# Design review: a minibinder for a SnoaL-like domain-containing protein

The target was a SnoaL-like domain-containing protein from Actinomycetes.

Target sequence: MSTDAVAVNDPMHEVLRRWQTAFDGHQADAMADLFTPDALFQGFGPETISGRDAVRGYYEAVPDYRRAHLGDVHGYRIGEHVAGGFADVTFRDPTGWEAPVHLSLVLQHEGGGWRIRQYHVSRIVTDH

Starting binder sequence: MDKKLKRKAKVISELLFELEPRESEAFKNFLKENKKDIREIHEIVAEGKEESDERLAELIERIKDKFKVLRKKLPKKLQRIVKRYLKKLE

Predicted complex (target, then binder):
């Protein structure tokens, strides 16, 4: 059996690059398309939201001058159709404001691509 | 660009983010009302040109005054947060 091990073995980087491109372009429709129809999402707000329409609305409300910087990525696979992991992400505004987070993803491979099934950010707080 | 003005613009971004997850009707209206000014502040800072310092200072003062008005419409916990950030803009 012959496979492209690089493409198969790195779903986190594949999804995160698409995510970053769409985020930095303020492309809420493209952001929503990265998610499965039944995805669960916890951003910075207090609520769990669900589904592509809710995700689209969340990203529409993000300021269009905000950017995302990707740091370290730690991924895993469970069989052929499930992957996930953590990524360090820092959200930045031009003013120098930053919000570093741990981003957690669960990914599903469905019909020709990897999509986000579950999304959660946790703020990194280094203050004592 | 004047470093004090850049610092004040960052304080504005920090306050906006502090209020974002506790979004109230008053804050939603504040964002709609001030969308262009907030965007212009961020554009000026991103470019970093000194000839824009006078305009940036004007926008910062205008947003500061709008935060003072917003503060009166917020729950007390959020009023204390806004007061703390407003002191950083002095």
């Amino acid at each position: 059996m012959s496979t492209d091990a690089v493409a198969v073995n790195d779903p986190m980087h594949e999804v995160l690059r698409r995510w970053q491109t769409a985020f930095d372009g303020h492309q809420a429709d493209a952001m929503a398309d990265l998610f499965t129809p039944d995805a669960l999402f916890q951003g910075f707000g207090p609520e769990t939201i669900s589904g592509r329409d809710a995700v689209r609305g969340y990203y529409e409300a993000v300021p269009d001058y905000r950017r995302a910087h990707l740091g370290d990525v730690h991924g895993y696979r469970i069989g052929e159709h499930v992957a996930g992991g953590f990524a360090d992400v820092t959200f930045r505004d031009p003013t120098g404001w930053e919000a570093p987070v741990h981003l957690s993803l669960v990914l599903q491979h469905e019909g020709g691509g990897w999509r986000i099934r579950q999304y959660h950010v946790s703020r990194i707080v280094t203050d004592h | 660009m004047d470093k004090k003005l850049k610092r004040k613009a960052k304080v504005i971004s920090e306050l906006l983010f502090e209020l974002e997850p506790r979004e109230s009707e008053a804050f939603k209206n504040f964002l709609k009302e001030n969308k262009k000014d907030i965007r212009e502040i961020h554009e000026i800072v991103a470019e970093g040109k000194e000839e824009s310092d006078e305009r940036l200072a004007e926008l910062i003062e205008r947003i500061k005054d709008k935060f003072k008005v917003l503060r009166k419409k917020l729950p007390k916990k959020l009023q204390r947060i806004v007061k703390r950030y407003l002191k950083k803009l002095e």

Every structure and effect reported here was predicted by computation rather than measured.

## 1. L16F

For the L16F mutant, the predicted binding affinity declined sharply. Leu16, on binder helix 1, only grazed the target's Tyr65, and phenylalanine did no more. Meanwhile, the binder's His42 and Val45 lost their packing against target Thr95, suggesting that the ring disturbed the seating of helix 2.

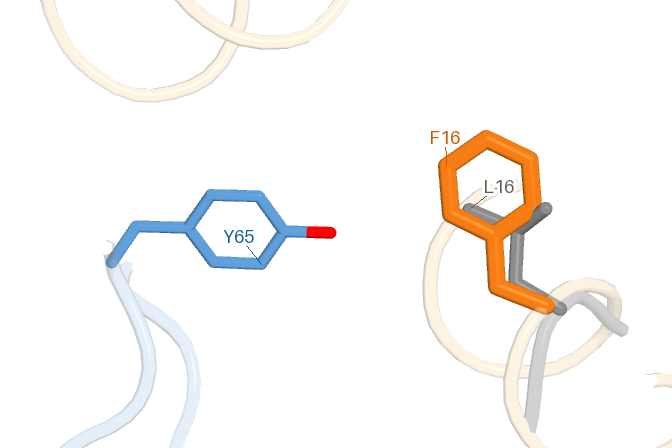
L16F beside target Tyr65, with the old side chain in gray, the new one in orange and target residues in blue. Throughout, dashed lines are the polar contacts of just the one model drawn; the discussion ignores those that don't recur across predictions.

## 2. L16W

For the L16W mutant, binding to the target was predicted to deteriorate. Tryptophan made no consistent target contact, and the binder's Ala9 came away from target Thr95. Both aromatic replacements thus cost packing at Thr95, though the larger did less harm, so size alone did not explain the losses.

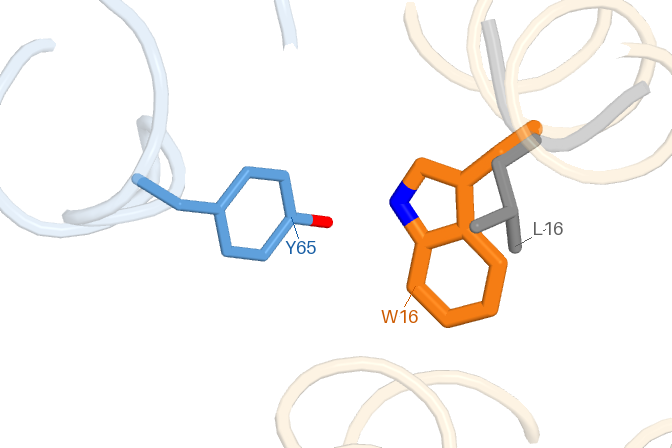
L16W near target Tyr65.

## 3. F17M

With F17M in place, predicted binding fell steeply. Phe17, on binder helix 1, had rested against the target's Phe44, Trp97, Ala99 and Arg123, whereas the mutant could not be placed reliably. A flexible methionine was probably a poor substitute for a flat ring in this partly aromatic patch.

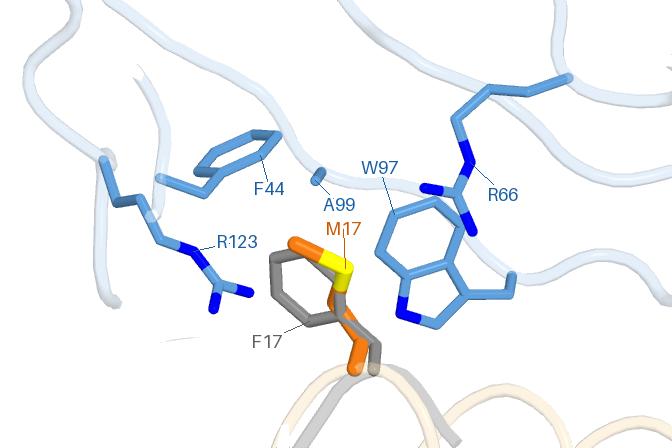
F17M among target Phe44, Arg66, Trp97, Ala99 and Arg123.

## 4. E20Q

For the E20Q mutant, the computed affinity held roughly steady. Glu20, on binder helix 1, had formed a salt bridge with target Arg66, and neutral glutamine lay against target Phe44 instead. Either the bridge contributed little or the new packing offset its loss. The working design kept Glu20.

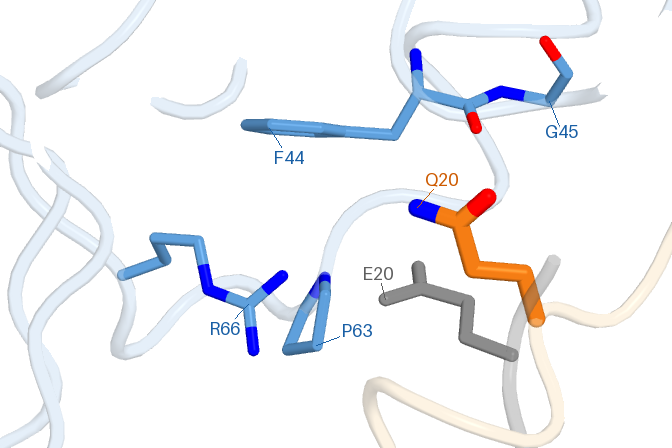
E20Q with target Phe44, Gly45, Pro63 and Arg66.

## 5. K10E and F17I

For the K10E and F17I mutant, modelled binding deteriorated severely. Lys10, on binder helix 1, had lain along the target's Thr95, Gly96 and Trp97, and binder Phe17 had also met Trp97. No dependable arrangement emerged once both were replaced. Losing the ring was a plausible cause, but its effect could not be separated from the charge reversal.

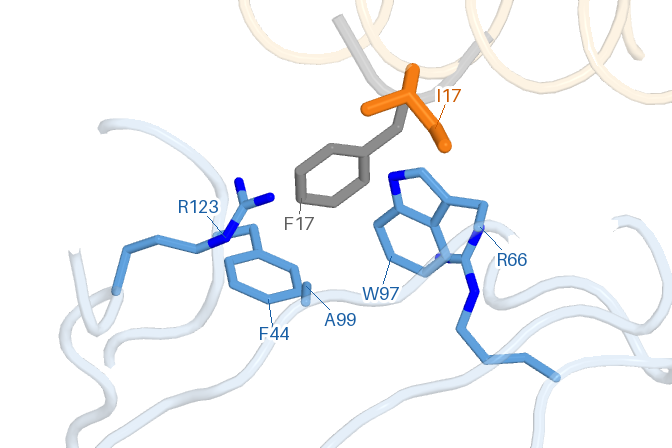
F17I with target Phe44, Arg66, Trp97, Ala99 and Arg123.

## 6. S13Y and E20K

With S13Y and E20K in place, predicted binding fell far below that of the working design. Ser13, on binder helix 1, had hydrogen-bonded to target Thr95 and touched Trp97, while binder Glu20 had paired with target Arg66. The mutant's placement was uncertain. Tyrosine may have crowded the site, lysine may have repelled Arg66, or both.

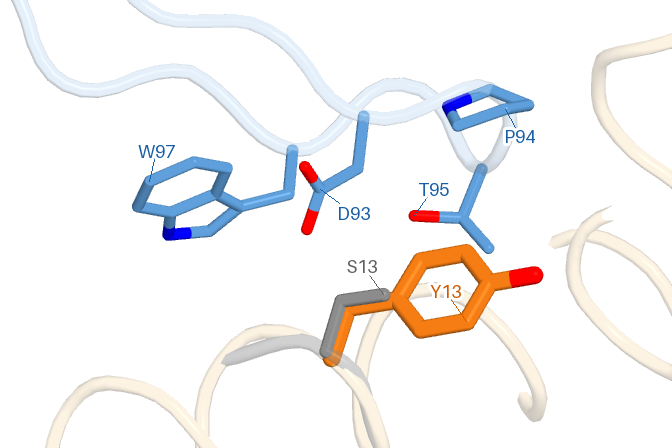
S13Y, overlaid on the working design's pose, with target Asp93, Pro94, Thr95 and Trp97.

## 7. K10E

For the K10E mutant, the predicted affinity declined. Glutamate still lay against the target's Thr95, Gly96 and Trp97, and binder Pro21 gained contact with target Phe44, so the contacts did not explain the decline. A negative charge may suit this acidic target less well. The loss was smaller than in mutant 5, implying that F17I had added harm there.

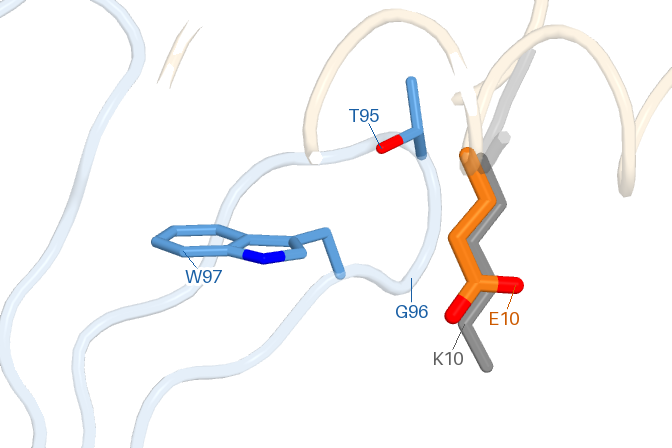
K10E alongside target Thr95, Gly96 and Trp97.

## 8. S13H

For the S13H mutant, binding was predicted to deteriorate greatly. Binder Ser13 had fitted against the target's Thr95 and Trp97, but histidine left no credible bound arrangement. As with the tyrosine-containing mutant, a ring was probably too large for the space.

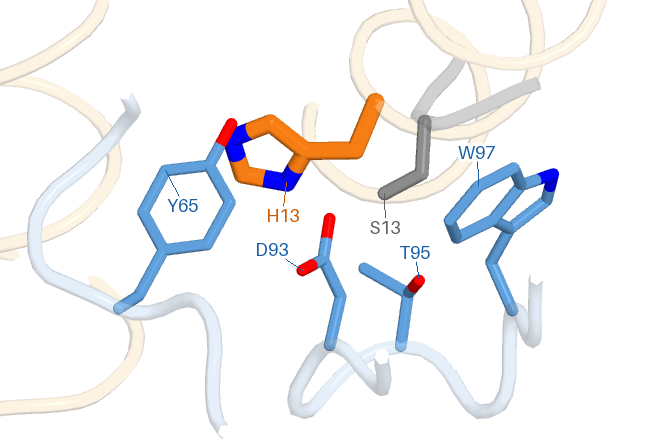
S13H with target Tyr65, Asp93, Thr95 and Trp97.

## 9. F17M and V45A

With F17M and V45A in place, computed binding fell sharply. Binder Met17 reached the target's Phe44 and Trp97 but missed Ala99 and Arg123, and the bridge from binder Glu20 to target Arg66 disappeared. On binder helix 2, Ala45 touched target Pro94 as well as valine's partner, Thr95. F17M alone had already caused a large loss, and V45A did not rescue it.

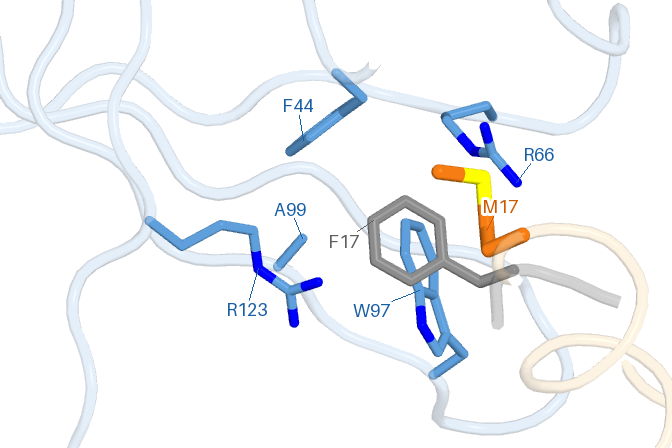
F17M in the double mutant, with target Phe44, Arg66, Trp97, Ala99 and Arg123.

## 10. I38P

For the I38P mutant, the modelled affinity declined steeply. Ile38, on binder helix 2, had leaned on target Tyr65, and the mutant could not be positioned with confidence. Proline lacks the backbone hydrogen-bond donor that a helix needs, so it probably distorted helix 2.

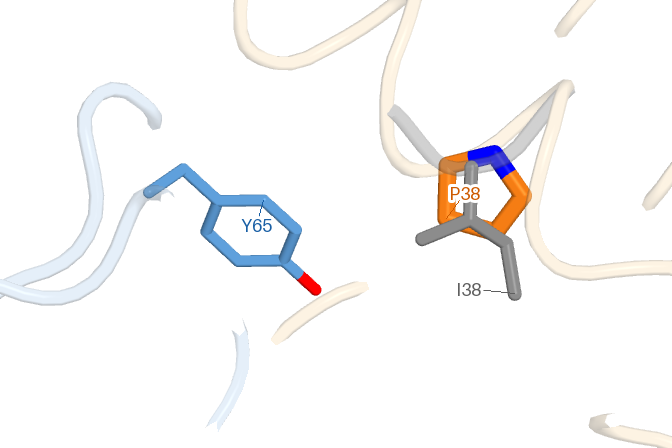
I38P, overlaid on the working design's pose, beside target Tyr65.

## 11. F17E

For the F17E mutant, predicted binding to the target deteriorated. Of phenylalanine's target partners, glutamate kept only Trp97. It formed a salt bridge with target Arg66, while binder Glu20 lost that bridge and binder Ile38 left target Tyr65. The new charge pair may have partly made up for the ring, which would explain a milder loss than with methionine.

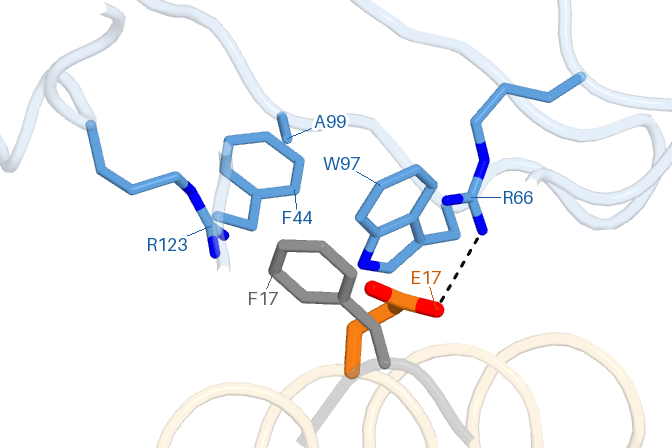
F17E among target Phe44, Arg66, Trp97, Ala99 and Arg123.

## 12. R39T

With R39T in place, predicted binding stayed about level. Arg39, on binder helix 2, had formed a salt bridge with target Asp64, whereas threonine only brushed Asp64 and Tyr65. The bridge therefore appeared dispensable. The starting sequence remained the working design.

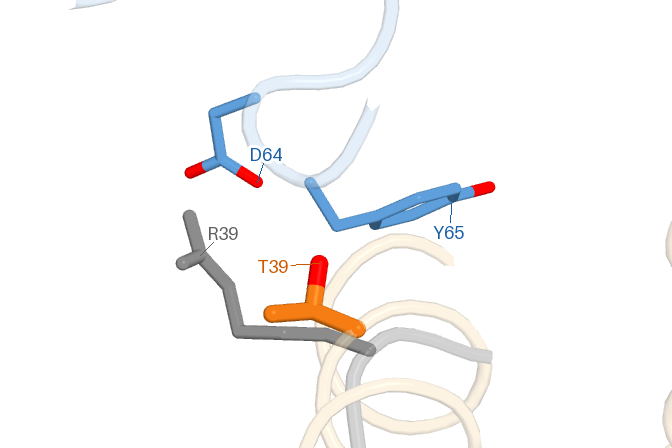
R39T near target Asp64 and Tyr65.

## 13. P21V

For the P21V mutant, the predicted affinity improved. Pro21, at the end of binder helix 1, had skimmed the target's Phe44, Gly45 and Pro46. Valine settled against Phe44, and binder Ser13 gained packing against target Thr95. The branched hydrophobic side chain may have suited the aromatic ring, or removing proline may have relaxed the helix. This mutant became the working design.

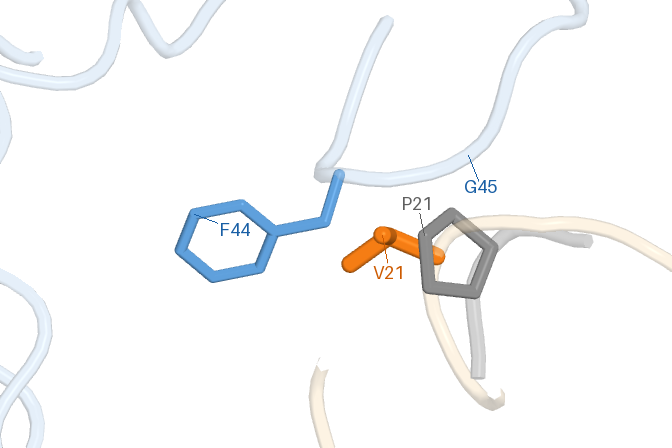
P21V beside target Phe44 and Gly45.

## 14. V21A and E23Y

For the V21A and E23Y mutant, binding was expected to deteriorate relative to the new working design. Binder Ala21 still met target Phe44, but binder Ser13 lost its added packing against target Thr95. In the binder's loop, Glu23 had rested on target Pro46, while tyrosine found no lasting partner. Either substitution could have been responsible, and neither was kept.

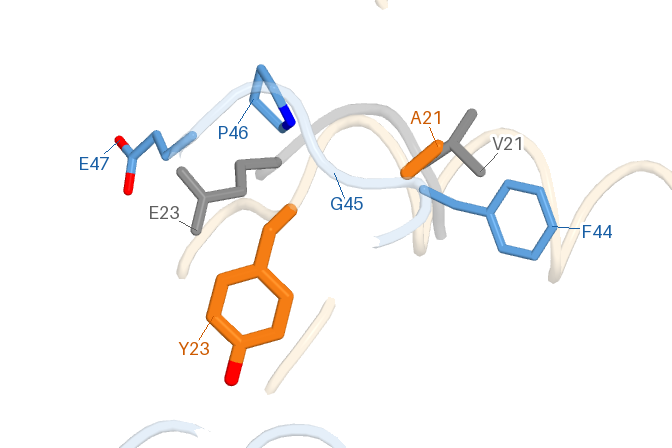
V21A and E23Y with target Phe44, Gly45, Pro46 and Glu47.

## 15. E23G and I38L

With E23G and I38L in place, predicted binding rose. Both binder positions went from packing to marginal contact, Gly23 with target Pro46 and Leu38 with target Tyr65. Elsewhere, binder Lys6 gained contact with target Thr95, and binder Ser13 left Thr95 to hydrogen-bond with target Asp93. The binder's Glu20 also replaced its Val21 against target Phe44.

These shifts suggested that the binder had reseated, perhaps through a more flexible loop, less negative charge near target Glu47, or leucine's different shape. Neither substitution was tested alone, and both entered the working design.

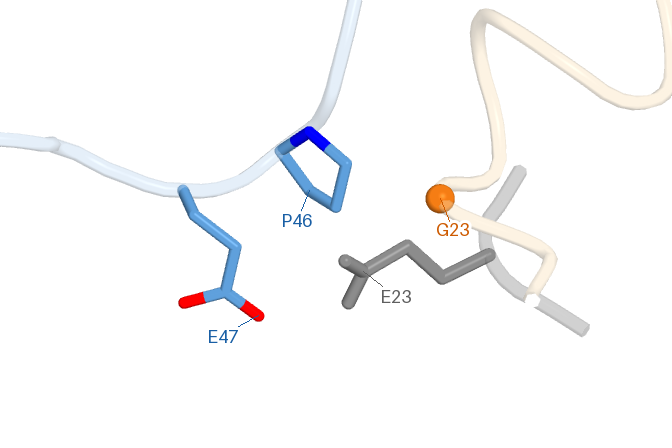
E23G near target Pro46 and Glu47.

## 16. K10R and A46I

For the K10R and A46I mutant, the computed affinity declined severely. Binder Lys10 had run along the target's Thr95, Gly96 and Trp97, and Ala46, on binder helix 2, had sat against target Pro94. No trustworthy complex emerged for the mutant. Because arginine preserved the charge, crowding by isoleucine was a plausible but unisolated cause. Both substitutions were dropped.

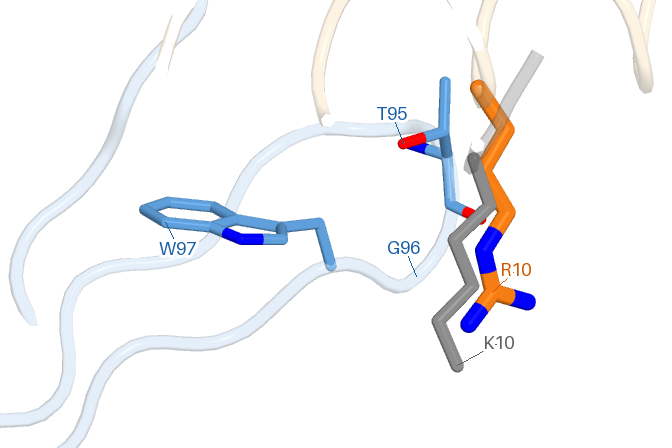
K10R alongside target Thr95, Gly96 and Trp97.

## The final design and what the target wants

The best design was mutant 15, carrying P21V, E23G and I38L. Its predicted binding was far better than that of the starting design, and its interface was modelled with confidence.

Final binder sequence: MDKKLKRKAKVISELLFELEVRGSEAFKNFLKENKKDLREIHEIVAEGKEESDERLAELIERIKDKFKVLRKKLPKKLQRIVKRYLKKLE

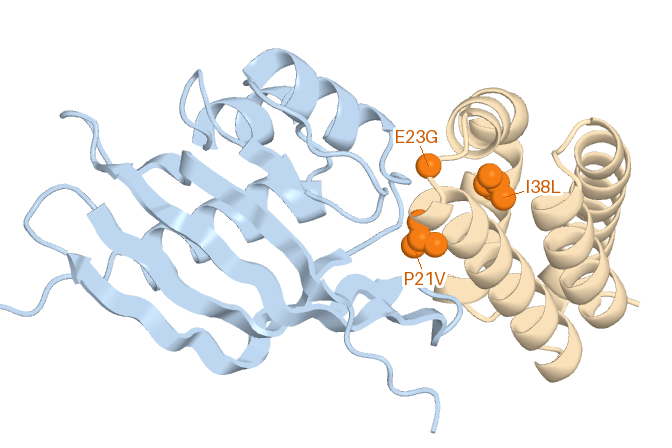
The final complex, with the target in pale blue, the binder in pale orange and side chains that differ from the start as orange spheres.

The predictions favored a binder anchored by Phe17 against the target's Phe44, Trp97, Ala99 and Arg123. Along the target's Asp93 to Trp97 stretch, they favored a small hydrogen-bonding serine at binder position 13 and lysine over glutamate at position 10. The binder's Lys6, Ala9, His42, Val45 and Ala46 surrounded the same stretch. Binder Phe27 and Leu31 met target Pro63, and binder Lys28 met target Ala61, though these three were never varied.

The predicted gains came from valine at binder position 21 and from glycine at 23 together with leucine at 38. The salt bridges from binder Glu20 and Arg39 each appeared replaceable. The predictions argued against removing the binder's ring at 17, introducing rings at 13 or 16, placing proline at 38, or combining Arg10 with Ile46.